The starting design is an antibody Fv, made of heavy-chain (HC) and light-chain (LC) variable domains, modelled against a MerR family transcriptional regulator from Ideonella.

Target sequence: MSRHITTFEAWLSLDEFCRVGALSPDWVRSRLSTGLLQAVAGEAAECFDAAMLQRACRMAALERDFDAVPELAALVADLETEISRLRARLQHLGWEDASETDAQ

Starting design: VH: QVQLVQSGAEVKETGESLNISCKVSGNSSTNYFISWVRQMPGNGLEWMGRISSDGSVINYRPSFQGHVTISADKSTSTAYLQWRSLKASDTAMYYCARPEGESVDGYGDGGALDIWGQGTMVTVSS VL: EIVMTQSPLTLPVTPGAPASISCRSSQSLQFSEGVYMLDWYLQKPGQSPQLLIYLASFRASGVPDRFSGSGSGTDFTLKISRVEAEDVGVYYCMQRLKGYDFGQGTRLEIK

Co-folded model of the target and the binder:
């Protein structure tokens, strides 16, 4: 079924993804082949959304800075994303994370 | 090299139908999007819509939805722009364009319109 | 739909002088921190458009380094450090954060 909207979500090509994320194409392709990174669903080409850019950049940093194995880097990146999501949801409901408030 | 080759110029009368084409040639191996861009005489570029090469995803600018039909044939690597009944205001140059498609060379199919067809001039006399 | 507004609409330039073209969007073009979905195209007389700059600041393959792009949020600029005769044509910005929308174009002319 065709979509009937003028707007569609932006995404990056592999080259753009690597340039803006300061990522090696080989590293990205390796993580695609193991399923730790994913291209945009339903696209035959290697295209990436903003969430995947954030995930890839965080994974690469964890691998570099903490010598984390790729699977651990992916898990940590996912847990951080979920924590951010839950904190945003609490703030939307009028609740605040006590640690976030105290730290300021 | 991937190229977009458009069908030839058309001279039509108001009320006639028209189908113009954009064929992808060269080393294109994956699913991609083809955009159609209109340029009315003396005016700027106007994005009309896009379609995935297998036809499964179509996006129209609202001002064009219902006025033109965009379609694709994956087996011939060809995208189409169609009118059921031309108006004089349809006189324009029509371009197809797509992002670079060679992922093996470090570029995927997302992003900027870096490959453009040569254009198809459509002239509609009233 | 994001409205893209360019200025100036016509830009006469002496050969060898710098040129600057402005593009403003009705909404932020931010994809992620530091990444803006804004491209620049040149249409030379009688030719199809060609990509010059993508993601606000990256030069496309084969584009001379006298072309540079900058900006963030809603305000973007294309600069040509020294205009040459071959740079004549119409310059368009295009947003690709939500659909595709072109600016109205800036005609660069040699005076």

Numbering is sequential along each chain. Binder residues are marked HC or LC, and unmarked residues belong to the target. All structures and binding effects here are computed, and none has been measured.

The Fv sits mainly on the target's N-terminal loop and the helix that follows. HC Trp47, HC Arg50, HC Asn59 and LC Tyr100 surround Phe8 in the loop, while LC Phe31 and LC Met37 cover Ala10 and Leu12. Along the helix, LC Arg96 forms a salt bridge with Glu16, LC Tyr54 hydrogen-bonds to Arg19, and LC Phe58 lies against Arg19 and Val20.

## Mutant 1: LC Leu55Asn

Consider LC Leu55Asn. Relative to the starting design, predicted affinity is sharply lowered. The leucine, in CDR-L2, rests against Leu12 and Glu16. With asparagine, no reliable bound arrangement emerges, so there are no new contacts to compare. A polar amide is probably a poor substitute for hydrocarbon beside Leu12, and the leucine stays.

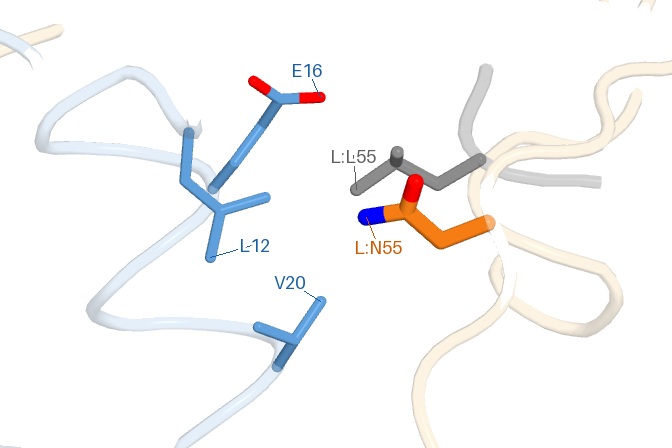
LC Leu55Asn near Leu12, Glu16 and Val20, with the old side chain in gray, the new one in orange and target residues in blue. Only one of the repeated predictions is pictured each time, with dashes for its possible hydrogen bonds; some don't hold up in repeat predictions, and the text doesn't count them.

## Mutant 2: HC Gly110Val

With HC Gly110Val, the binder is predicted to grip the target better. This CDR-H3 glycine only grazes Trp11, Ser13, Glu16 and Cys47, whereas valine packs against Trp11. The likely benefit is that a small hydrophobic side chain fills unused space beside the indole ring. This mutant becomes the best design so far.

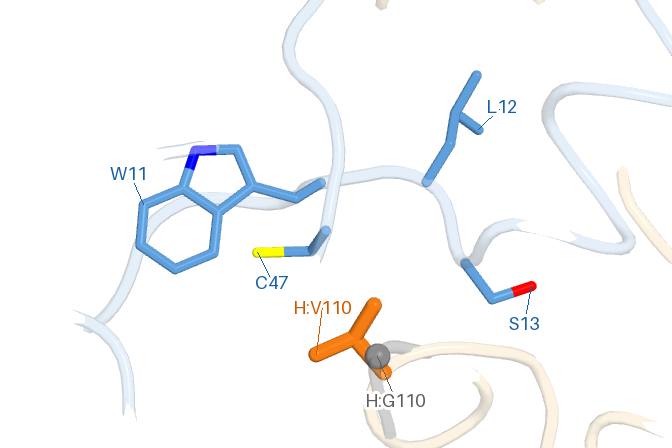
HC Gly110Val with Trp11, Leu12, Ser13 and Cys47.

## Mutant 3: HC Ile58Val, LC Leu55Thr/Phe58Tyr

HC Ile58Val with LC Leu55Thr/Phe58Tyr produces predicted binding about equivalent to that of the best design so far. HC Val58 gives up the isoleucine's faint contacts with Arg3, His4 and Ile5. LC Thr55 meets Val20 instead of Leu12 and Glu16, and LC Tyr58 covers Arg19 and Val20 as phenylalanine did. Threonine is polar, but unlike asparagine it has a methyl group, which may help it fit this patch. These mutations are not kept.

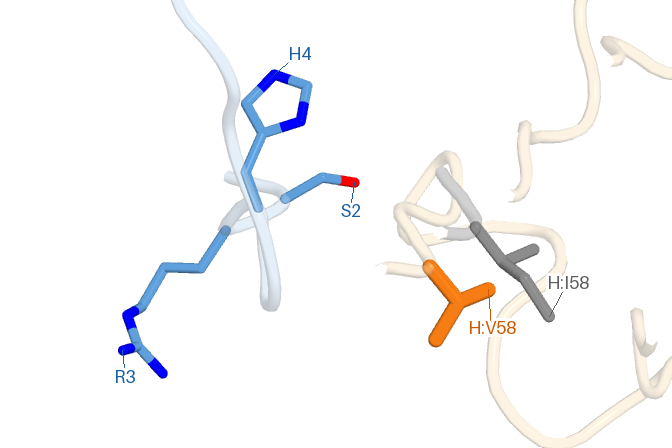
HC Ile58Val with Ser2, Arg3 and His4.

## Mutant 4: HC Ser103Tyr, LC Met37Phe

The HC Ser103Tyr, LC Met37Phe mutant shows better predicted binding. In CDR-H3, the serine merely brushes Arg29, while tyrosine lies against Asp15, Cys18 and Arg19, with a backbone hydrogen bond to Asp15. In CDR-L1, phenylalanine adds Trp11 to the methionine's contacts with Ala10 and Leu12. Both rings plausibly bury more surface, although their contributions cannot be separated here. Both are carried forward.

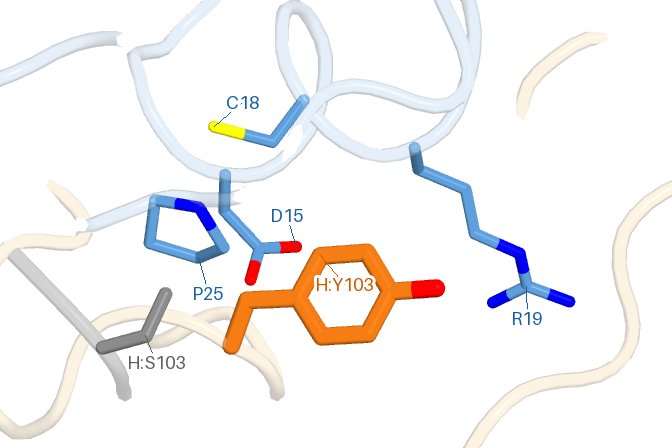
HC Ser103Tyr with Asp15, Cys18, Arg19 and Pro25.

## Mutant 5: HC Asn31Ser/Gly101Met, LC Gly99Phe

Once HC Asn31Ser/Gly101Met and LC Gly99Phe are introduced, binding is expected to fall far below that of the best design so far. The two HC positions lose their light contacts, with Ala44 and Ala45 and with Asp15 respectively. LC Phe99 packs against Phe8 in place of the glycine's backbone hydrogen bond, while HC Trp47 and HC Asn59 lose their contact with Phe8. The added ring may crowd an already occupied site. The mutant is discarded.

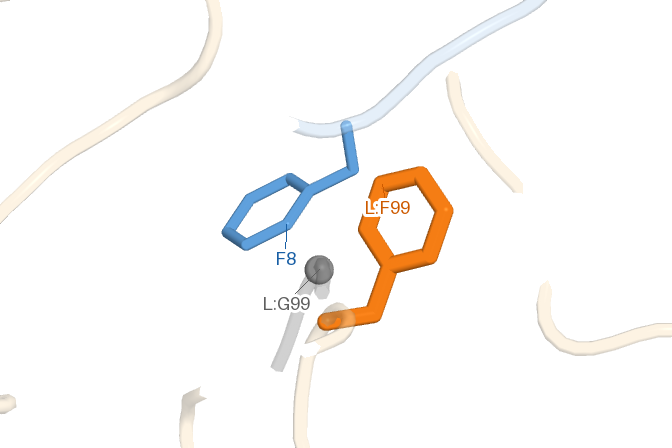
LC Gly99Phe with Phe8.

## Mutant 6: HC Val110Ile/Gly111Ser, LC Tyr54Asp

Consider HC Val110Ile/Gly111Ser with LC Tyr54Asp. Predicted affinity drops steeply. The binder shifts, and HC residue 110 moves from Ser13 to Phe8 and Ala10, while HC Ser111 stays as marginal to Glu16 as the glycine was. LC Asp54 replaces a hydrogen bond to Arg19 with a salt bridge, but also puts negative charge near Glu16. That repulsion may contribute, as may the loss of HC Tyr103's packing on Asp15. None of the three is retained.

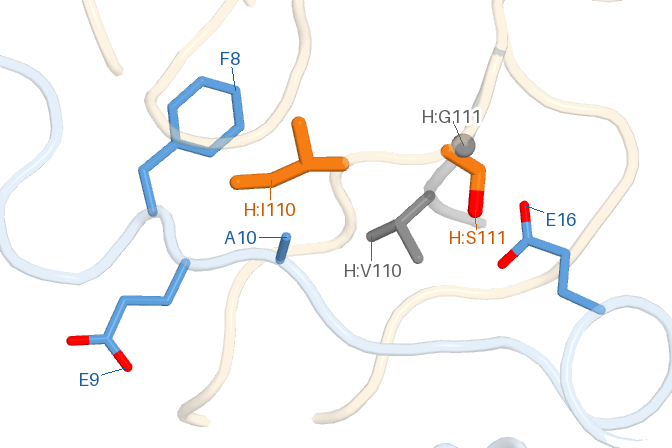
HC Val110Ile/Gly111Ser with Phe8, Glu9, Ala10 and Glu16, the old binder laid onto the new pose.

## Mutant 7: HC Asp109Met, LC Val35Ile/Gly99Met

With HC Asp109Met and LC Val35Ile/Gly99Met, the modelled grip is much worse. HC residue 109 leaves Ala45 and only skims Glu9 and Trp11, although LC Ile35 firms up a weak contact with Val20. LC Met99 trades the backbone hydrogen bond to Phe8 for packing, and the binder moves, loosening CDR-H3 from Asp15. As in mutant 5, bulk at LC 99 is a suspect, though neither mutant isolates it. The best design so far stands.

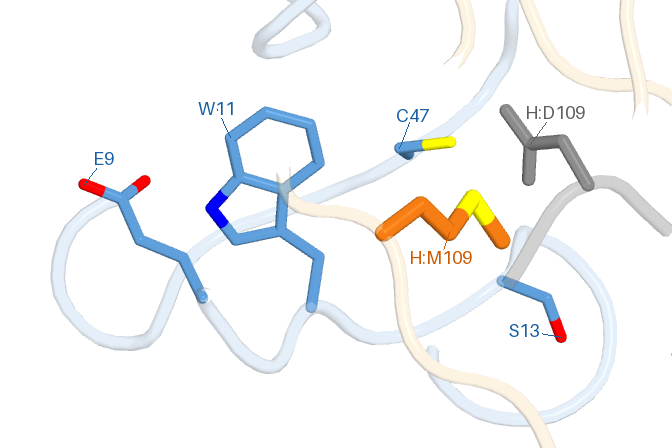
HC Asp109Met with Glu9, Trp11, Ser13 and Cys47, the old binder laid onto the new pose.

## Mutant 8: HC Asp109Ser

HC Asp109Ser produces essentially equivalent predicted binding. The aspartate rests on Ala45, whereas serine, in a shifted pose, touches Phe8 and makes backbone-to-backbone hydrogen bonds with Glu9 and Trp11. Meanwhile, HC Glu102 and HC Tyr103 lose interactions with Asp15. The gains and losses appear to cancel, and the mutant is not adopted.

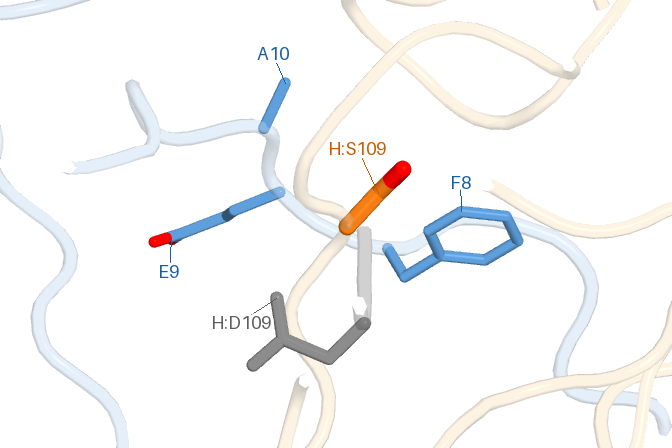
HC Asp109Ser with Phe8, Glu9 and Ala10, the old binder laid onto the new pose.

## Mutant 9: HC Asp109Ser, LC Phe37Met/Tyr100Pro

The HC Asp109Ser, LC Phe37Met/Tyr100Pro mutant shows improved predicted binding. Here HC Ser109 stays on Ala45 and hydrogen-bonds to the backbone of Glu46. The restored LC Met37 keeps Leu12 but gives up Ala10 and Trp11, and LC Pro100 packs against Phe8 as tyrosine did.

Elsewhere, HC Phe33 reaches Trp11 and HC Arg50 bonds to the backbone of Glu9, while LC Leu97 and LC Gly99 lose backbone hydrogen bonds to the same loop. Smaller side chains may let the loop settle toward the heavy chain. Since the serine alone made no difference, the gain seems to need at least one LC mutation. All three enter the best design so far.

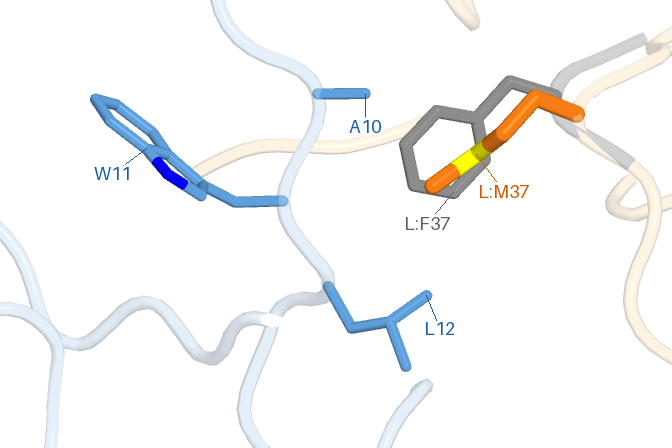
LC Phe37Met with Ala10, Trp11 and Leu12.

## Mutant 10: LC Leu55Tyr

Once LC Leu55Tyr is introduced, binding is expected to decrease greatly. Leucine fits against Leu12 and Glu16, but the tyrosine mutant cannot be placed on the target with confidence. Together with the asparagine and threonine results, this suggests a tight site that suits a compact side chain with some aliphatic surface. Leucine is retained.

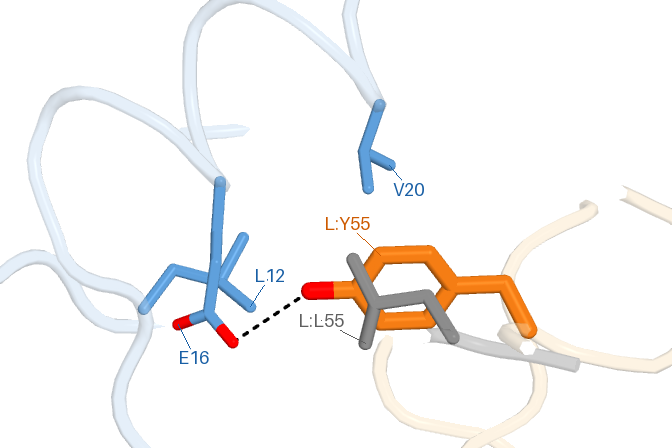
LC Leu55Tyr with Leu12, Glu16 and Val20.

## Mutant 11: HC Gly101Arg/Tyr107His, LC Tyr54Pro

Consider HC Gly101Arg/Tyr107His with LC Tyr54Pro. Predicted affinity is far lower. HC Arg101 finds no lasting partner, despite the glycine's proximity to Asp15. HC residue 107 abandons its packing and hydrogen bond with Arg29 and meets Trp11 in a displaced pose. LC Pro54 loses the tyrosine's packing on Glu16 and hydrogen bond to Arg19. Removing two tyrosines that each engage an arginine is plausibly costly, and the mutant is set aside.

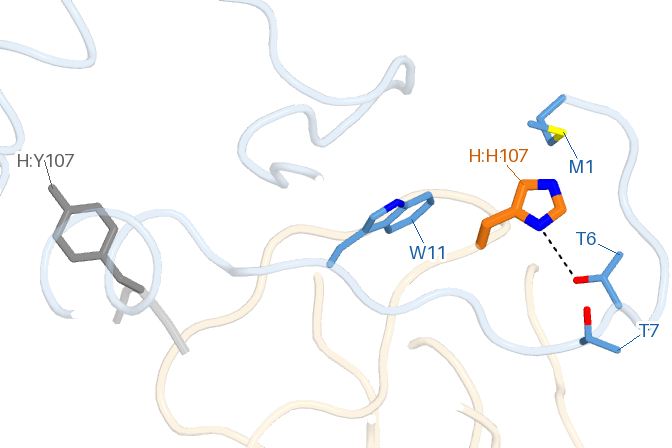
HC Tyr107His with Met1, Thr6, Thr7 and Trp11, the old binder laid onto the new pose.

## Mutant 12: HC Ser56Arg/Ile58Tyr, LC Leu97Val

With HC Ser56Arg/Ile58Tyr and LC Leu97Val, the binder is predicted to hold the target less well. In CDR-H2, HC Arg56 gains a salt bridge with Glu43 but loses the backbone hydrogen bond to His4. HC Tyr58 packs against Arg3 and Ile5, without the isoleucine's backbone pairing with His4 and Thr6. LC residue 97 remains peripheral, near Ala10. The new salt bridge apparently cannot repay the lost backbone bonds, and the mutations are dropped.

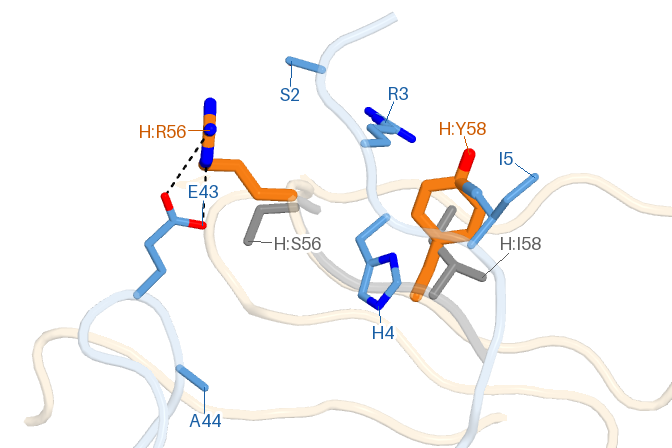
HC Ser56Arg/Ile58Tyr with Ser2, Arg3, His4, Ile5, Glu43 and Ala44.

## Mutant 13: HC Asn31Ser/Gly101Ser, LC Met37Leu

HC Asn31Ser/Gly101Ser with LC Met37Leu produces about the same predicted binding as the best design so far. HC Ser31 keeps Ala45 but loses Ala44, and HC Ser101 turns a glancing contact with Asp15 into a hydrogen bond. LC Leu37 sits more loosely on Leu12 than methionine does. The new bond may offset the thinner packing. Nothing is carried forward.

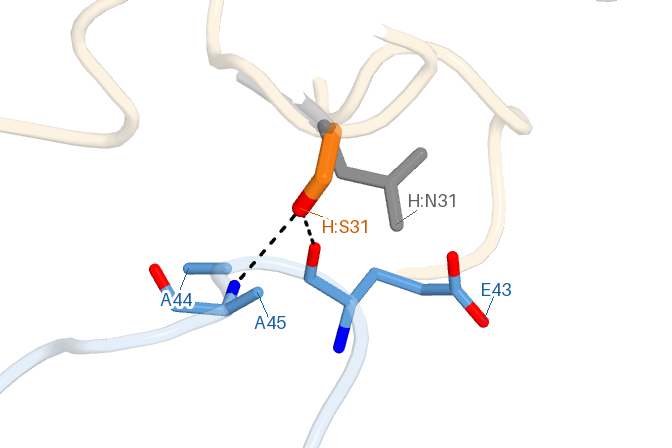
HC Asn31Ser with Glu43, Ala44 and Ala45.

## Mutant 14: HC Ser52Val/Val57Lys, LC Arg96Leu

The HC Ser52Val/Val57Lys, LC Arg96Leu mutant shows much poorer predicted binding, and no dependable complex is obtained. The two original HC residues make only slight contacts, near Ala44 and near His4, Thr6 and Glu43. LC Arg96, however, supplies a salt bridge to Glu16 that leucine cannot form. Its removal is the most obvious suspect, although the HC mutations could contribute. The mutant is rejected.

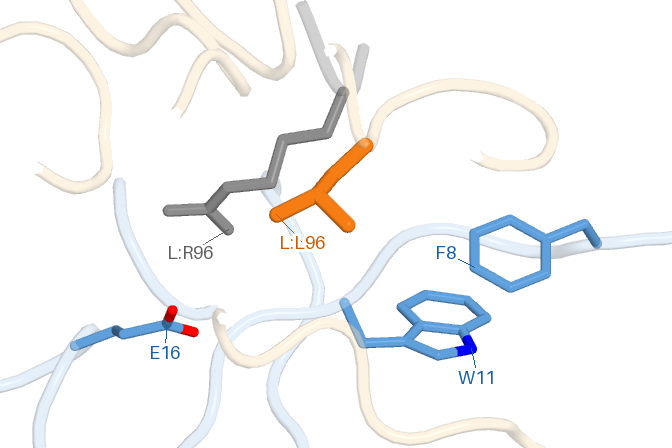
LC Arg96Leu with Phe8, Trp11 and Glu16.

## Mutant 15: LC Tyr54Arg

Once LC Tyr54Arg is introduced, binding is expected to decrease sharply. Arginine preserves this framework position's packing on Glu16 and adds a salt bridge to it. However, the hydrogen bond to Arg19 disappears, as does HC Glu102's salt bridge with Arg19. With opposite charges side by side on the helix, a neutral tyrosine that engages both seems to fit better than arginine, aspartate or proline. The tyrosine remains.

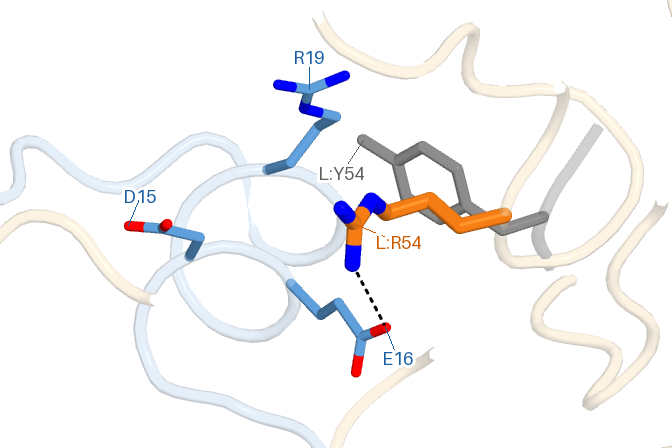
LC Tyr54Arg with Asp15, Glu16 and Arg19.

## Mutant 16: HC Arg50Val, LC Phe58Ile

Consider HC Arg50Val with LC Phe58Ile. Predicted affinity is lowered. HC Val50 loses the arginine's packing on Phe8 and its hydrogen bond to the Glu9 backbone, while LC Ile58 keeps Arg19 but loses Val20. The binder shifts, bringing HC Glu100 into a hydrogen bond with Ser13 but also close to the like charges of Asp15 and Glu16. Both lost contacts and repulsion may contribute, and neither mutation is kept.

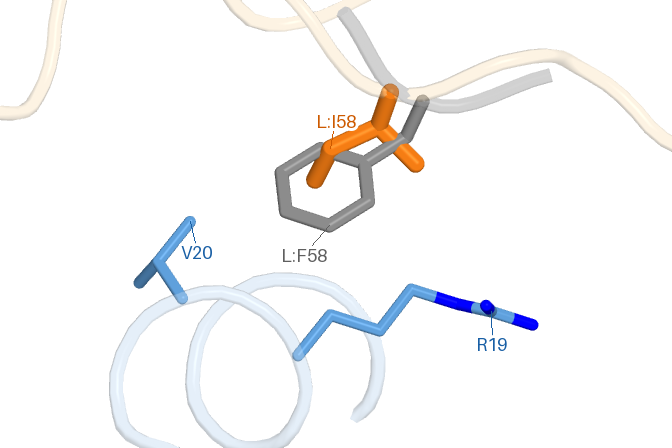
LC Phe58Ile with Arg19 and Val20.

## What the predictions favor

The best design overall is mutant 9, which differs from the start by HC Ser103Tyr/Asp109Ser/Gly110Val and LC Tyr100Pro. Its interface is confidently modelled, and its predicted binding is far better than that of the starting design.

Final design: VH: QVQLVQSGAEVKETGESLNISCKVSGNSSTNYFISWVRQMPGNGLEWMGRISSDGSVINYRPSFQGHVTISADKSTSTAYLQWRSLKASDTAMYYCARPEGEYVDGYGSVGALDIWGQGTMVTVSS VL: EIVMTQSPLTLPVTPGAPASISCRSSQSLQFSEGVYMLDWYLQKPGQSPQLLIYLASFRASGVPDRFSGSGSGTDFTLKISRVEAEDVGVYYCMQRLKGPDFGQGTRLEIK

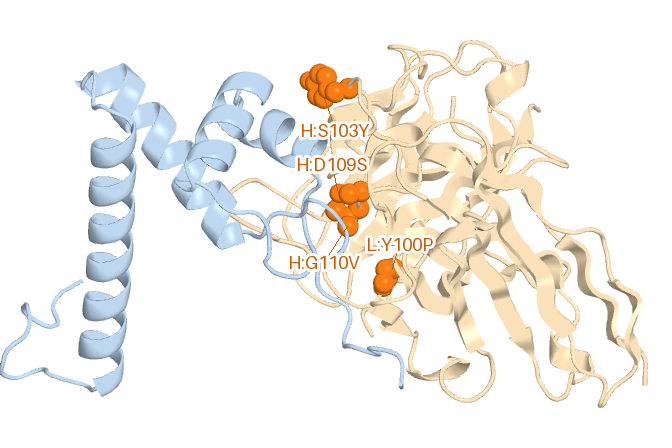
The final complex, with the target in pale blue, the binder in pale orange and side chains that differ from the start as orange spheres.

Along the N-terminal loop, the predictions favor close packing and backbone hydrogen bonds. HC Ser56, HC Ile58 and HC Asn59 pair with His4 and Thr6, while HC Trp47, HC Arg50 and LC Pro100 enclose Phe8. Trp11 and Leu12 suit nonpolar partners, supplied by HC Phe33, LC Phe31, LC Met37, LC Leu55 and HC Val110. That valine is the only mutation that improves predicted binding in isolation. Nearby, the small, polar HC Ser109 reaches the Glu46 backbone.

The charged patches appear to suit a mixture of rings and well-placed charges. Tyrosines at HC 103, HC 107 and LC 54 meet Asp15, Arg29 and the Glu16–Arg19 pair, respectively, and LC Phe58 covers Val20. LC Arg96 balances Glu16, and HC Glu102 balances Arg19.

The predictions argue most directly against asparagine or tyrosine at LC 55 and arginine at LC 54. On the weaker evidence of combined mutations, they also disfavor bulk at LC 99 and HC 101, removal of LC Arg96 or HC Arg50, and new salt bridges that come at the expense of existing hydrogen bonds.